# Fitting a Helical Minibinder to a PadR Family Regulator

A protein surface that mixes hydrocarbon with charge poses a chemical problem: a binder must cover the nonpolar side chains while leaving the charged ones water or a partner. Our target, a PadR family transcriptional regulator from an uncultured Methanobrevibacter species, presents such a surface, mostly on helices. All structures and binding effects here are model predictions, and experiments might show otherwise.

Target sequence: MSSKDTELNSDIVKKDKIVQYTVNGISRFLMLWIIMENGPIHGYRLMKQLDKFFENLIDVGSLRKSSASRVYPILKDMENNGLIIGEEKIQDNKKVIFYEITDAGRFLVCYIRDSYQIIRKTEQGALFADFINNEK

Starting minibinder, 91 residues: MSEEVREMIEEALAGGGSLEEAFDAIVDLFWKKMAELVQQLMEVQAKGDSPDNQKEARRIQRKLQKLLQEYFKFQLEYILEVLLQEEEEEQ

In silico complex, binder last:
């Protein structure tokens, strides 16, 4: 392995961390959106939807699969904050919790979506959108 | 609001936890405060559309917008901190 291969691997590791932390920063928004579109939904199916949303990043190793140890505390926090509601149900002789979005959760998801549309109308927001789309 | 966030950051970093744990705690605070503002807004809107209620609703909406902007700024600053930590480890 040459020194160039070592530098490339270091750059890949830095990009992987940036990708993972960026995803962590938006994961609550994505979880709320998934619950809004697919509720009632239990936590395991939610984790599968998250992994499917990011499957290309996971396949190339830039992102880890979601884990119960990360996702379930987030669900608890969102329920405590009134953004979702959990209901225990018996399915196949097991207790499972199904989550639905609340009116407050729906409002917040839509507010964030709509705020992005307002930002895009500014000169700076339009330049940023062009940058994200890789349109120089 | 910004002062509360700064204090939370300082406490999380002083607590001896990892940077990732501090980040998660601060993200939780942002989402809690956003949820509180949404609930307040819904309560005001449920009272009707009087001029006083409309004025209060706009005030809460501006707070929510500012909080969302602070959340975005925080995430960018956190990414920069991760990059700086990685440079130190490579040296």

The binder meets the target through its second and third helices. Each trial places mutations in the incumbent, the best design so far, and is judged against it. Mutated positions always belong to the binder.

## Q75H/E89R

Predicted affinity after Q75H/E89R stands about level with the incumbent's. Gln75, on helix 3, hydrogen-bonds to the backbone of target Gly25; histidine keeps the packing there but loses the bond, which therefore seems dispensable. Position 89 has no steady contact with either charge. The starting design remains the incumbent.

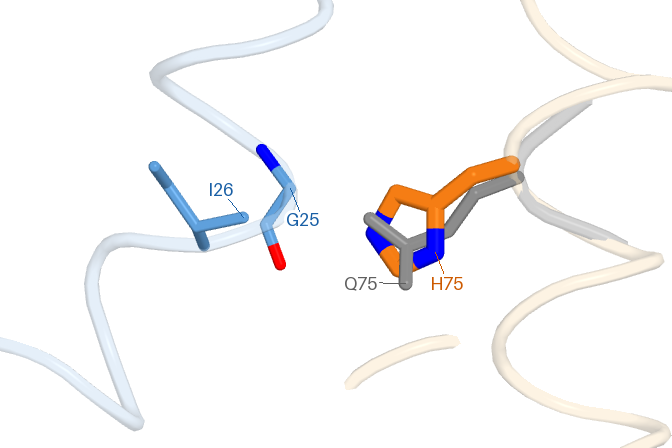
Q75H beside target Gly25 and Ile26, with the old side chain gray, the new one orange and target residues blue. The close-ups each come from a single predicted structure, whose polar contacts are dashed; some don't hold up in repeat predictions, and the text doesn't count them.

## F23Q/L64V

Introduced into the incumbent, F23Q/L64V produces no net change in predicted binding. On helix 2, Phe23 rests against target Gly25, whereas glutamine hydrogen-bonds to target Asn24 and the Tyr21 backbone. Val64 preserves leucine's contact with target Tyr111. Binder Glu20 gains a salt bridge to target Arg64, while Gln75 loses its hydrogen bond. Extra polar contacts may merely repay the cost of displacing water.

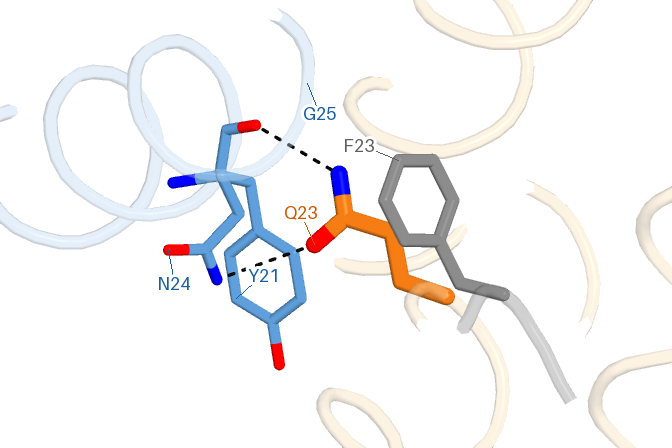
F23Q with target Tyr21, Asn24 and Gly25.

## V38D/Q61W/L64M

Following V38D/Q61W/L64M, the modelled complex shows severely impaired binding. No reliable pose emerges, so we reason from the old contacts. Val38 sits against target Ala104, Phe107 and Leu108, where a carboxylate would probably be costly to bury. Positions 61 and 64 both meet target Tyr111, however, and their changes could contribute.

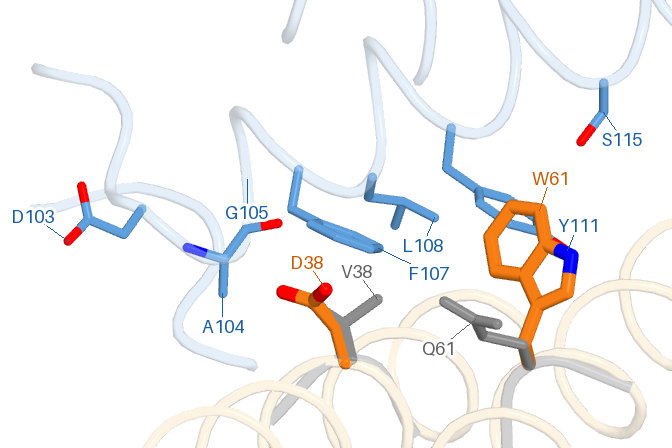
V38D and Q61W, laid onto the earlier design's pose, with target Ala104, Phe107, Leu108 and Tyr111.

## A35L/L68F

Predicted affinity after A35L/L68F falls far below the incumbent's, and the binder's placement becomes uncertain. Ala35 lies against target Asn81 and Leu83, and Leu68 against target Ile112. Both replacements add bulk at existing contacts, so crowding at either is plausible.

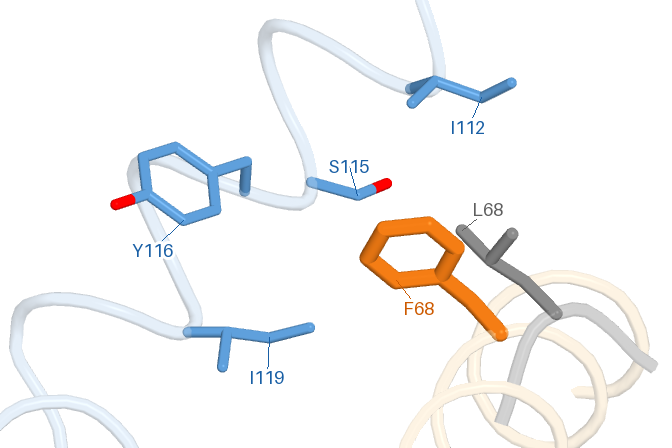
L68F with target Ile112, Ser115, Tyr116 and Ile119.

## M34L/Q39L/Q65L

Introduced into the incumbent, M34L/Q39L/Q65L produces a loss in predicted binding, with no trustworthy pose. Met34 originally contacts target Leu108, Gln39 hydrogen-bonds to the backbone of target Asn81, and Gln65 grazes target Tyr111. Leucine cannot supply Gln39's bond and is less adaptable than methionine; either could matter.

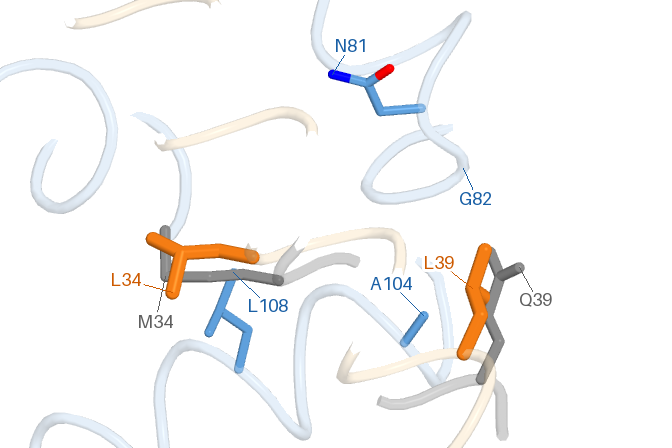
Q39L and M34L with target Asn81, Gly82, Ala104 and Leu108.

## W31I/Y71N/E86Q

Following W31I/Y71N/E86Q, the modelled complex shows essentially unchanged binding. Trp31 spans target Arg28, Phe29, Leu32, Leu83, Leu108 and Ile112; isoleucine retains only Arg28. Asn71 loses tyrosine's hydrogen bond to the target's Gly25 backbone, and Gln86 touches target Lys17 without glutamate's salt bridge. Binder Glu20 and Phe23 gain contacts with target Tyr21, but the contacts hardly explain why so much loss is tolerated.

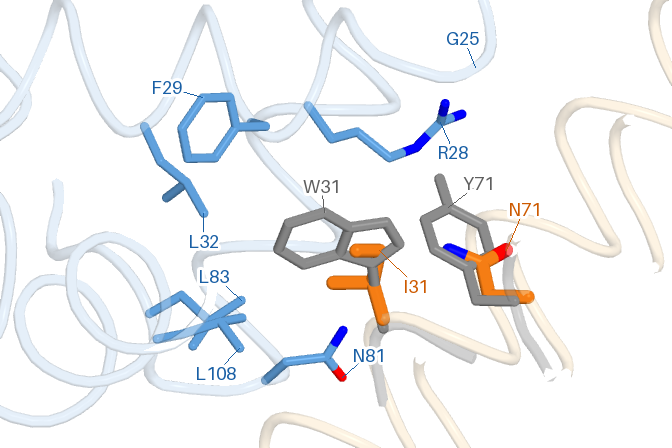
W31I and Y71N with target Gly25, Arg28, Phe29, Leu32, Leu83 and Leu108.

## K32R/M42K/L64P

Predicted affinity after K32R/M42K/L64P drops far below the incumbent's, leaving no dependable pose. Lys32 originally meets target Asn81, and Met42 lies on target Asp103 and Ala104. Lysine at 42 could pair with the aspartate, but also brings charge to a packing site. Proline, lacking an amide hydrogen, may distort helix 3 just where it meets target Tyr111. These effects cannot be separated.

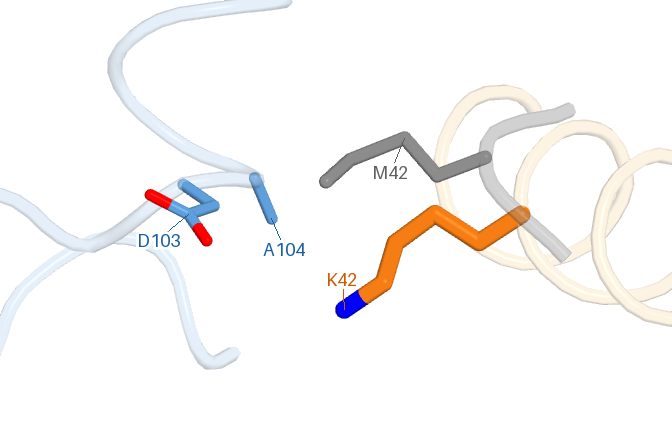
M42K with target Asp103 and Ala104.

## F23R/E87D/E89Y

Introduced into the incumbent, F23R/E87D/E89Y produces no net change in predicted binding. Arg23 only brushes target Tyr21, Asn24 and Gly25, giving up phenylalanine's packing. Asp87 forms a salt bridge with target Lys14, which glutamate scarcely reached, while position 89 still has no steady partner. Small gains and losses may cancel.

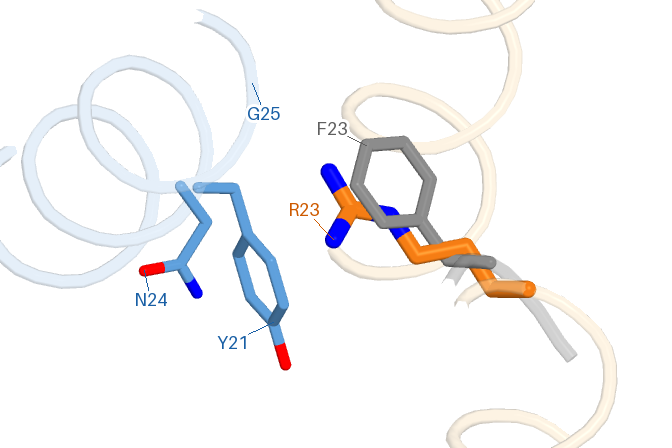
F23R with target Tyr21, Asn24 and Gly25.

## V38L/E86R

Following V38L/E86R, the modelled complex shows greatly impaired binding and no settled pose. Leucine is nonpolar like valine, but may be too long for the space between target Ala104, Phe107 and Leu108. Arg86, meanwhile, replaces a salt bridge to target Lys17 with potential repulsion. Either could be responsible.

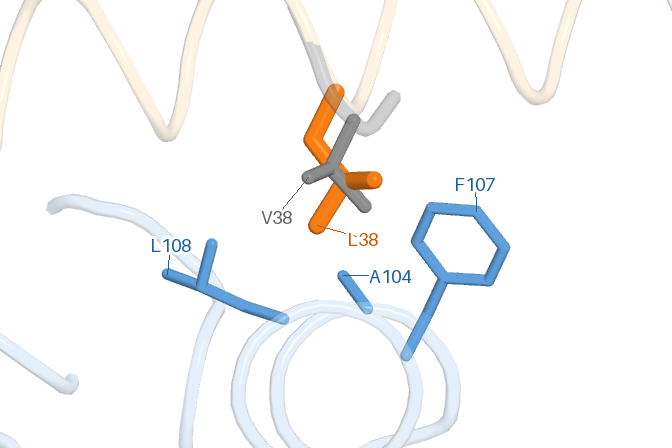
V38L with target Ala104, Phe107 and Leu108.

## K32E/L83M

Predicted affinity after K32E/L83M roughly matches the incumbent's. Glu32 makes less contact with target Asn81 than lysine does, suggesting that this contact matters little. Binder Met83 lies on target Ile18 as leucine did, a conservative exchange. The starting design is still the incumbent.

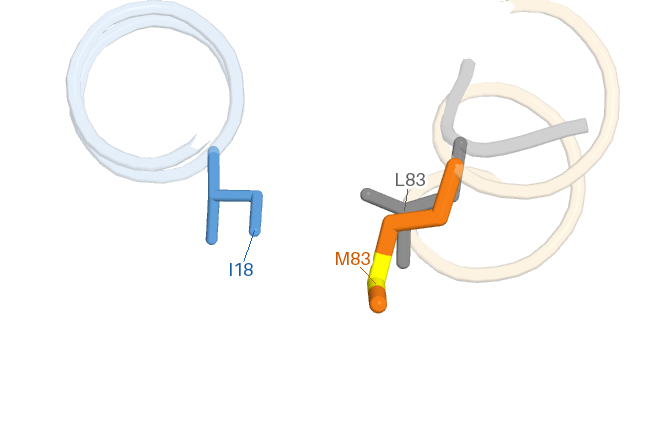
L83M with target Ile18.

## F23H/E90A

Introduced into the incumbent, F23H/E90A leaves predicted binding about the same. His23 gives up the packing on target Gly25 and finds no steady replacement, while position 90 has no regular contact before or after. Phenylalanine at 23 apparently contributes little that is unique.

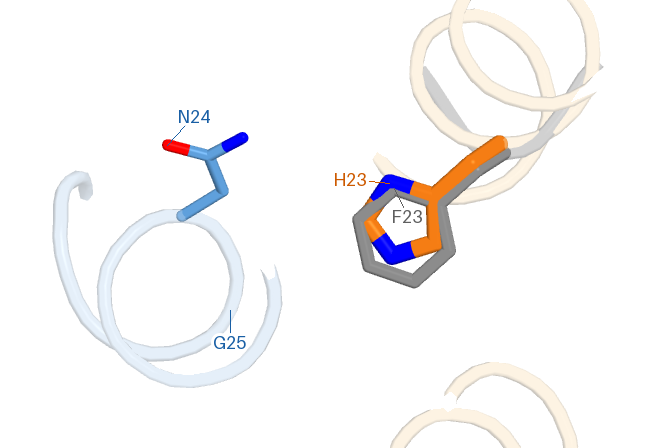
F23H with target Asn24 and Gly25.

## F23Y/D24E

Following F23Y/D24E, the modelled complex shows improved binding. Asp24 pairs with target Arg70; glutamate, one methylene longer, bridges both Arg70 and Arg28. Tyr23 packs against target Asn24 instead of Gly25, and Gln75 loses its hydrogen bond. The carboxylate's longer reach is an attractive explanation, though neither mutation is tested alone. Both carry forward in the new incumbent.

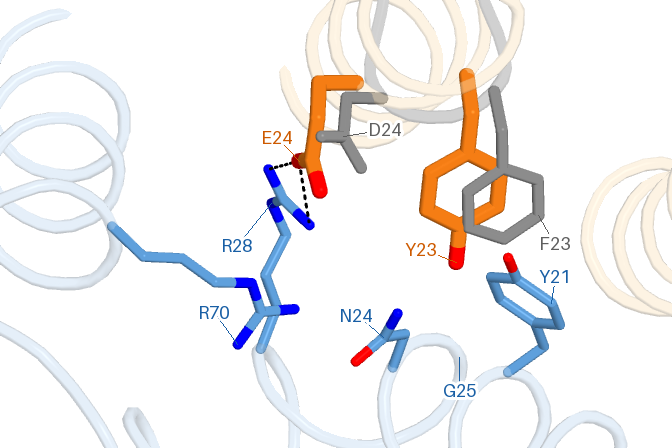
D24E and F23Y with target Tyr21, Asn24, Gly25, Arg28 and Arg70.

## V38A/L68N/Y78F

Predicted affinity after V38A/L68N/Y78F stands below the incumbent's. Ala38 scarcely reaches target Ala104, Phe107 and Leu108. Asn68 abandons leucine's contacts with target Tyr111 and Ile112 and only grazes Ser115. Phe78 keeps tyrosine's packing on target Tyr21, so the thinner nonpolar contact at 38 and 68 is the likelier cause.

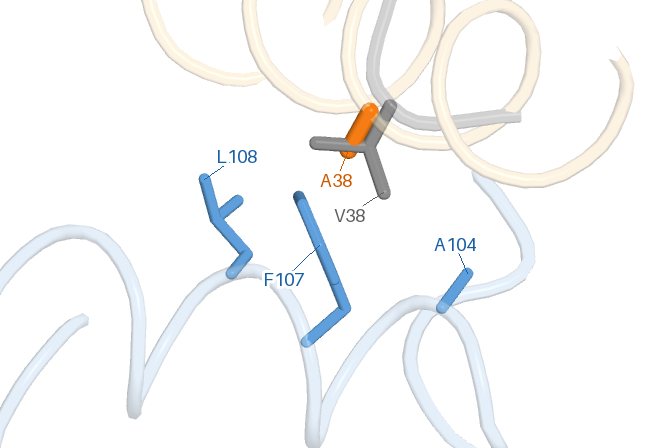
V38A with target Ala104, Phe107 and Leu108.

## W31T/M42L

Introduced into the incumbent, W31T/M42L produces a large loss in predicted binding, with no credible pose. Leu42 replaces a methionine lying on target Asp103, Ala104 and Phe107. Threonine puts a small, polar group where tryptophan covered target Phe29, Leu32 and their neighbours. Since isoleucine was tolerated at 31, lost nonpolar character may matter more than the lost ring.

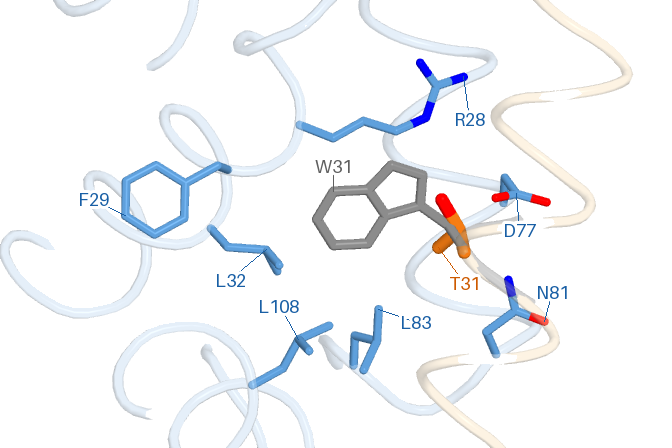
W31T with target Arg28, Phe29, Leu32, Leu83 and Leu108.

## V27L/M42L

Following V27L/M42L, the modelled complex shows greatly improved binding. Leu27 keeps valine's contact with target Arg28, and Leu42 keeps methionine's partners. Binder Glu20 and Tyr23 gain hydrogen bonds to target Tyr21, and Tyr23 also packs against it. Better seating of helix 2 is plausible, but the mutated residues' contacts do not explain the size of the gain. Both mutations join the incumbent. M42L is evidently acceptable here, which points to W31T in the previous trial.

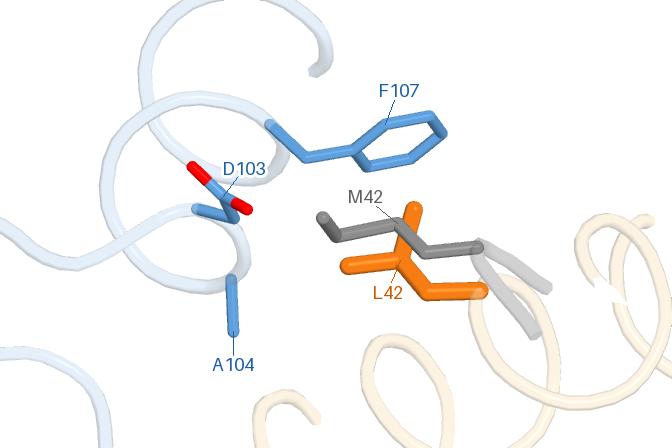
M42L with target Asp103, Ala104 and Phe107.

## L27W/L83F/E86F

Predicted affinity after L27W/L83F/E86F falls below the incumbent's. Trp27 adds target Gly25 to its Arg28 contact, but the binder's recently gained hydrogen bonds to Tyr21 disappear. Binder Phe83 largely loses leucine's packing on target Lys14 and Ile18. Phe86 touches target Lys14 and Lys17 but cannot form a salt bridge. The rings may add bulk at the expense of fit.

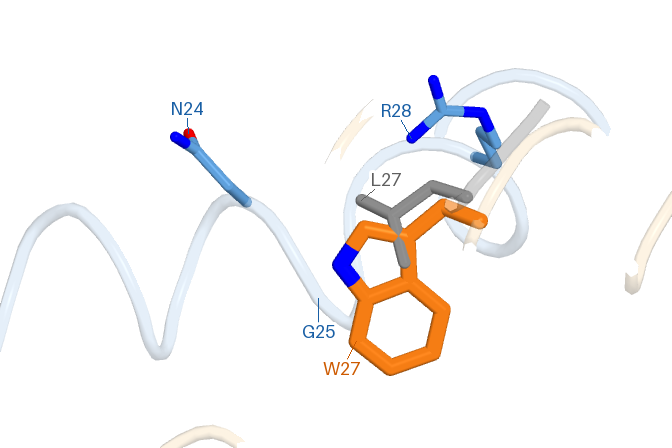
L27W with target Asn24, Gly25 and Arg28.

## D28A/I79P/L84E

Introduced into the incumbent, D28A/I79P/L84E produces a gain in predicted binding. Ala28 surrenders a salt bridge with target Arg28, but also removes a negative charge close to target Asp77. Pro79 keeps isoleucine's contact with target Tyr21 while losing Ile18, and position 84 has no steady partner before or after. Binder Phe72 gains target Ile119, although Leu27, Val82 and Glu86 lose some packing. Relieved repulsion or an adjustment of helix 3 could account for the result; proline's cost evidently depends on its site. All three mutations carry forward.

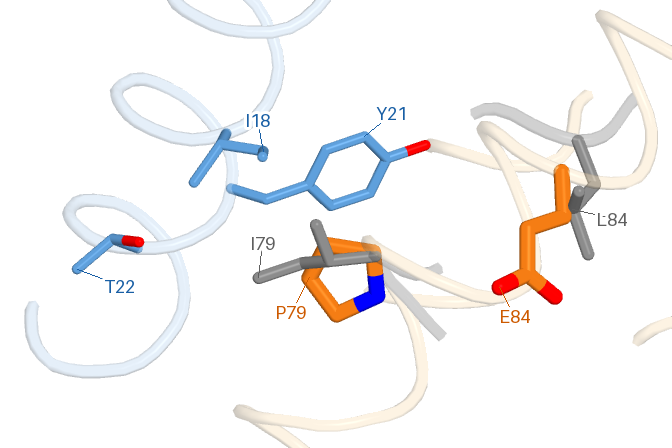
I79P and L84E with target Ile18, Tyr21 and Thr22.

## W31F/L80F

Following W31F/L80F, the modelled complex shows roughly unchanged binding. Phe31 keeps target Arg28, Leu32, Leu108 and Ile112 but loses Phe29 and Leu83. Phe80 settles on target Ile18, which leucine only brushed, while binder Phe72 loses target Ile119. A smaller ring at 31 seems adequate in this combination, and the incumbent stays.

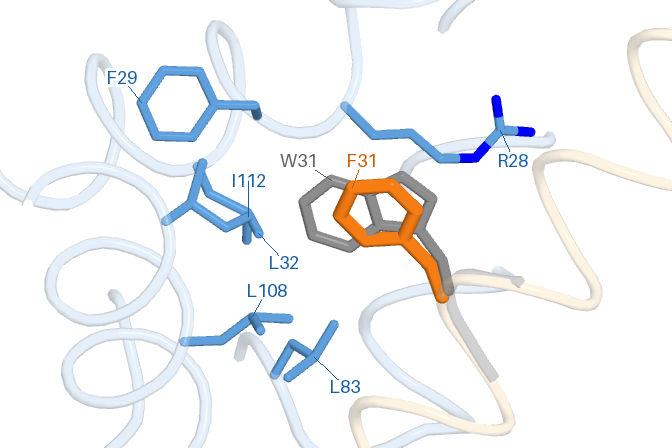
W31F with target Arg28, Phe29, Leu32, Leu83, Leu108 and Ile112.

## The final design

The best design carries F23Y/D24E/V27L/D28A/M42L/I79P/L84E. Its predicted binding is far better than that of the start, and its interface is modelled with confidence.

Final sequence: MSEEVREMIEEALAGGGSLEEAYEAILALFWKKMAELVQQLLEVQAKGDSPDNQKEARRIQRKLQKLLQEYFKFQLEYPLEVLEQEEEEEQ

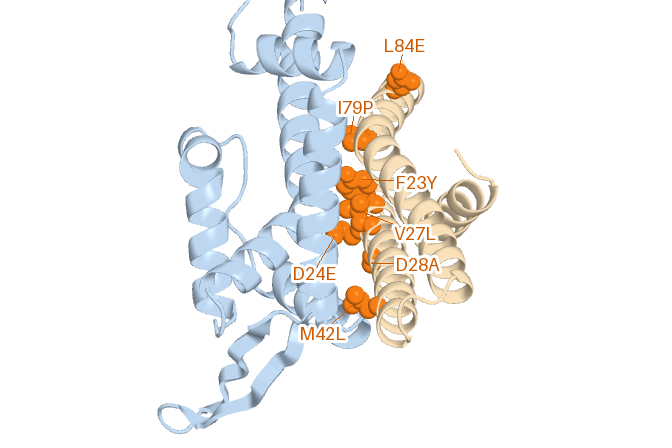
The final complex, with the target pale blue, the binder pale orange and side chains that differ from the start as orange spheres.

## What the target wants

The predictions favor a nonpolar core of well-matched sizes. Binder position 31 covers the patch around target Leu32, Leu108 and Ile112, accepting tryptophan, phenylalanine or isoleucine. Val38 fits against target Ala104, Phe107 and Leu108, and every variant replacing it fares worse. Ala35 is small, Leu42 rests on target Ala104, and Leu64, Leu68 and Phe72 cover the target's stretch from Tyr111 to Ile119.

Around this core, the favored design has Tyr23 and Tyr78 on target Tyr21, leucine at 27, and Gln39 bonded to the target's Asn81 backbone. Carboxylates face the target's bases, with Glu24 at Arg28 and Arg70, Glu86 at Lys17 and Glu87 at Lys14, while position 28 is uncharged beside target Asp77. Positions 23, 89 and 90 appear permissive.

The predictions argue against polar residues at 31, 38 or 68, extra bulk at 35, 38 or 68, proline at 64, a positive charge at 86, and aromatic rings placed together at 27, 83 and 86. Because every trial combines mutations, each of these preferences remains an inference.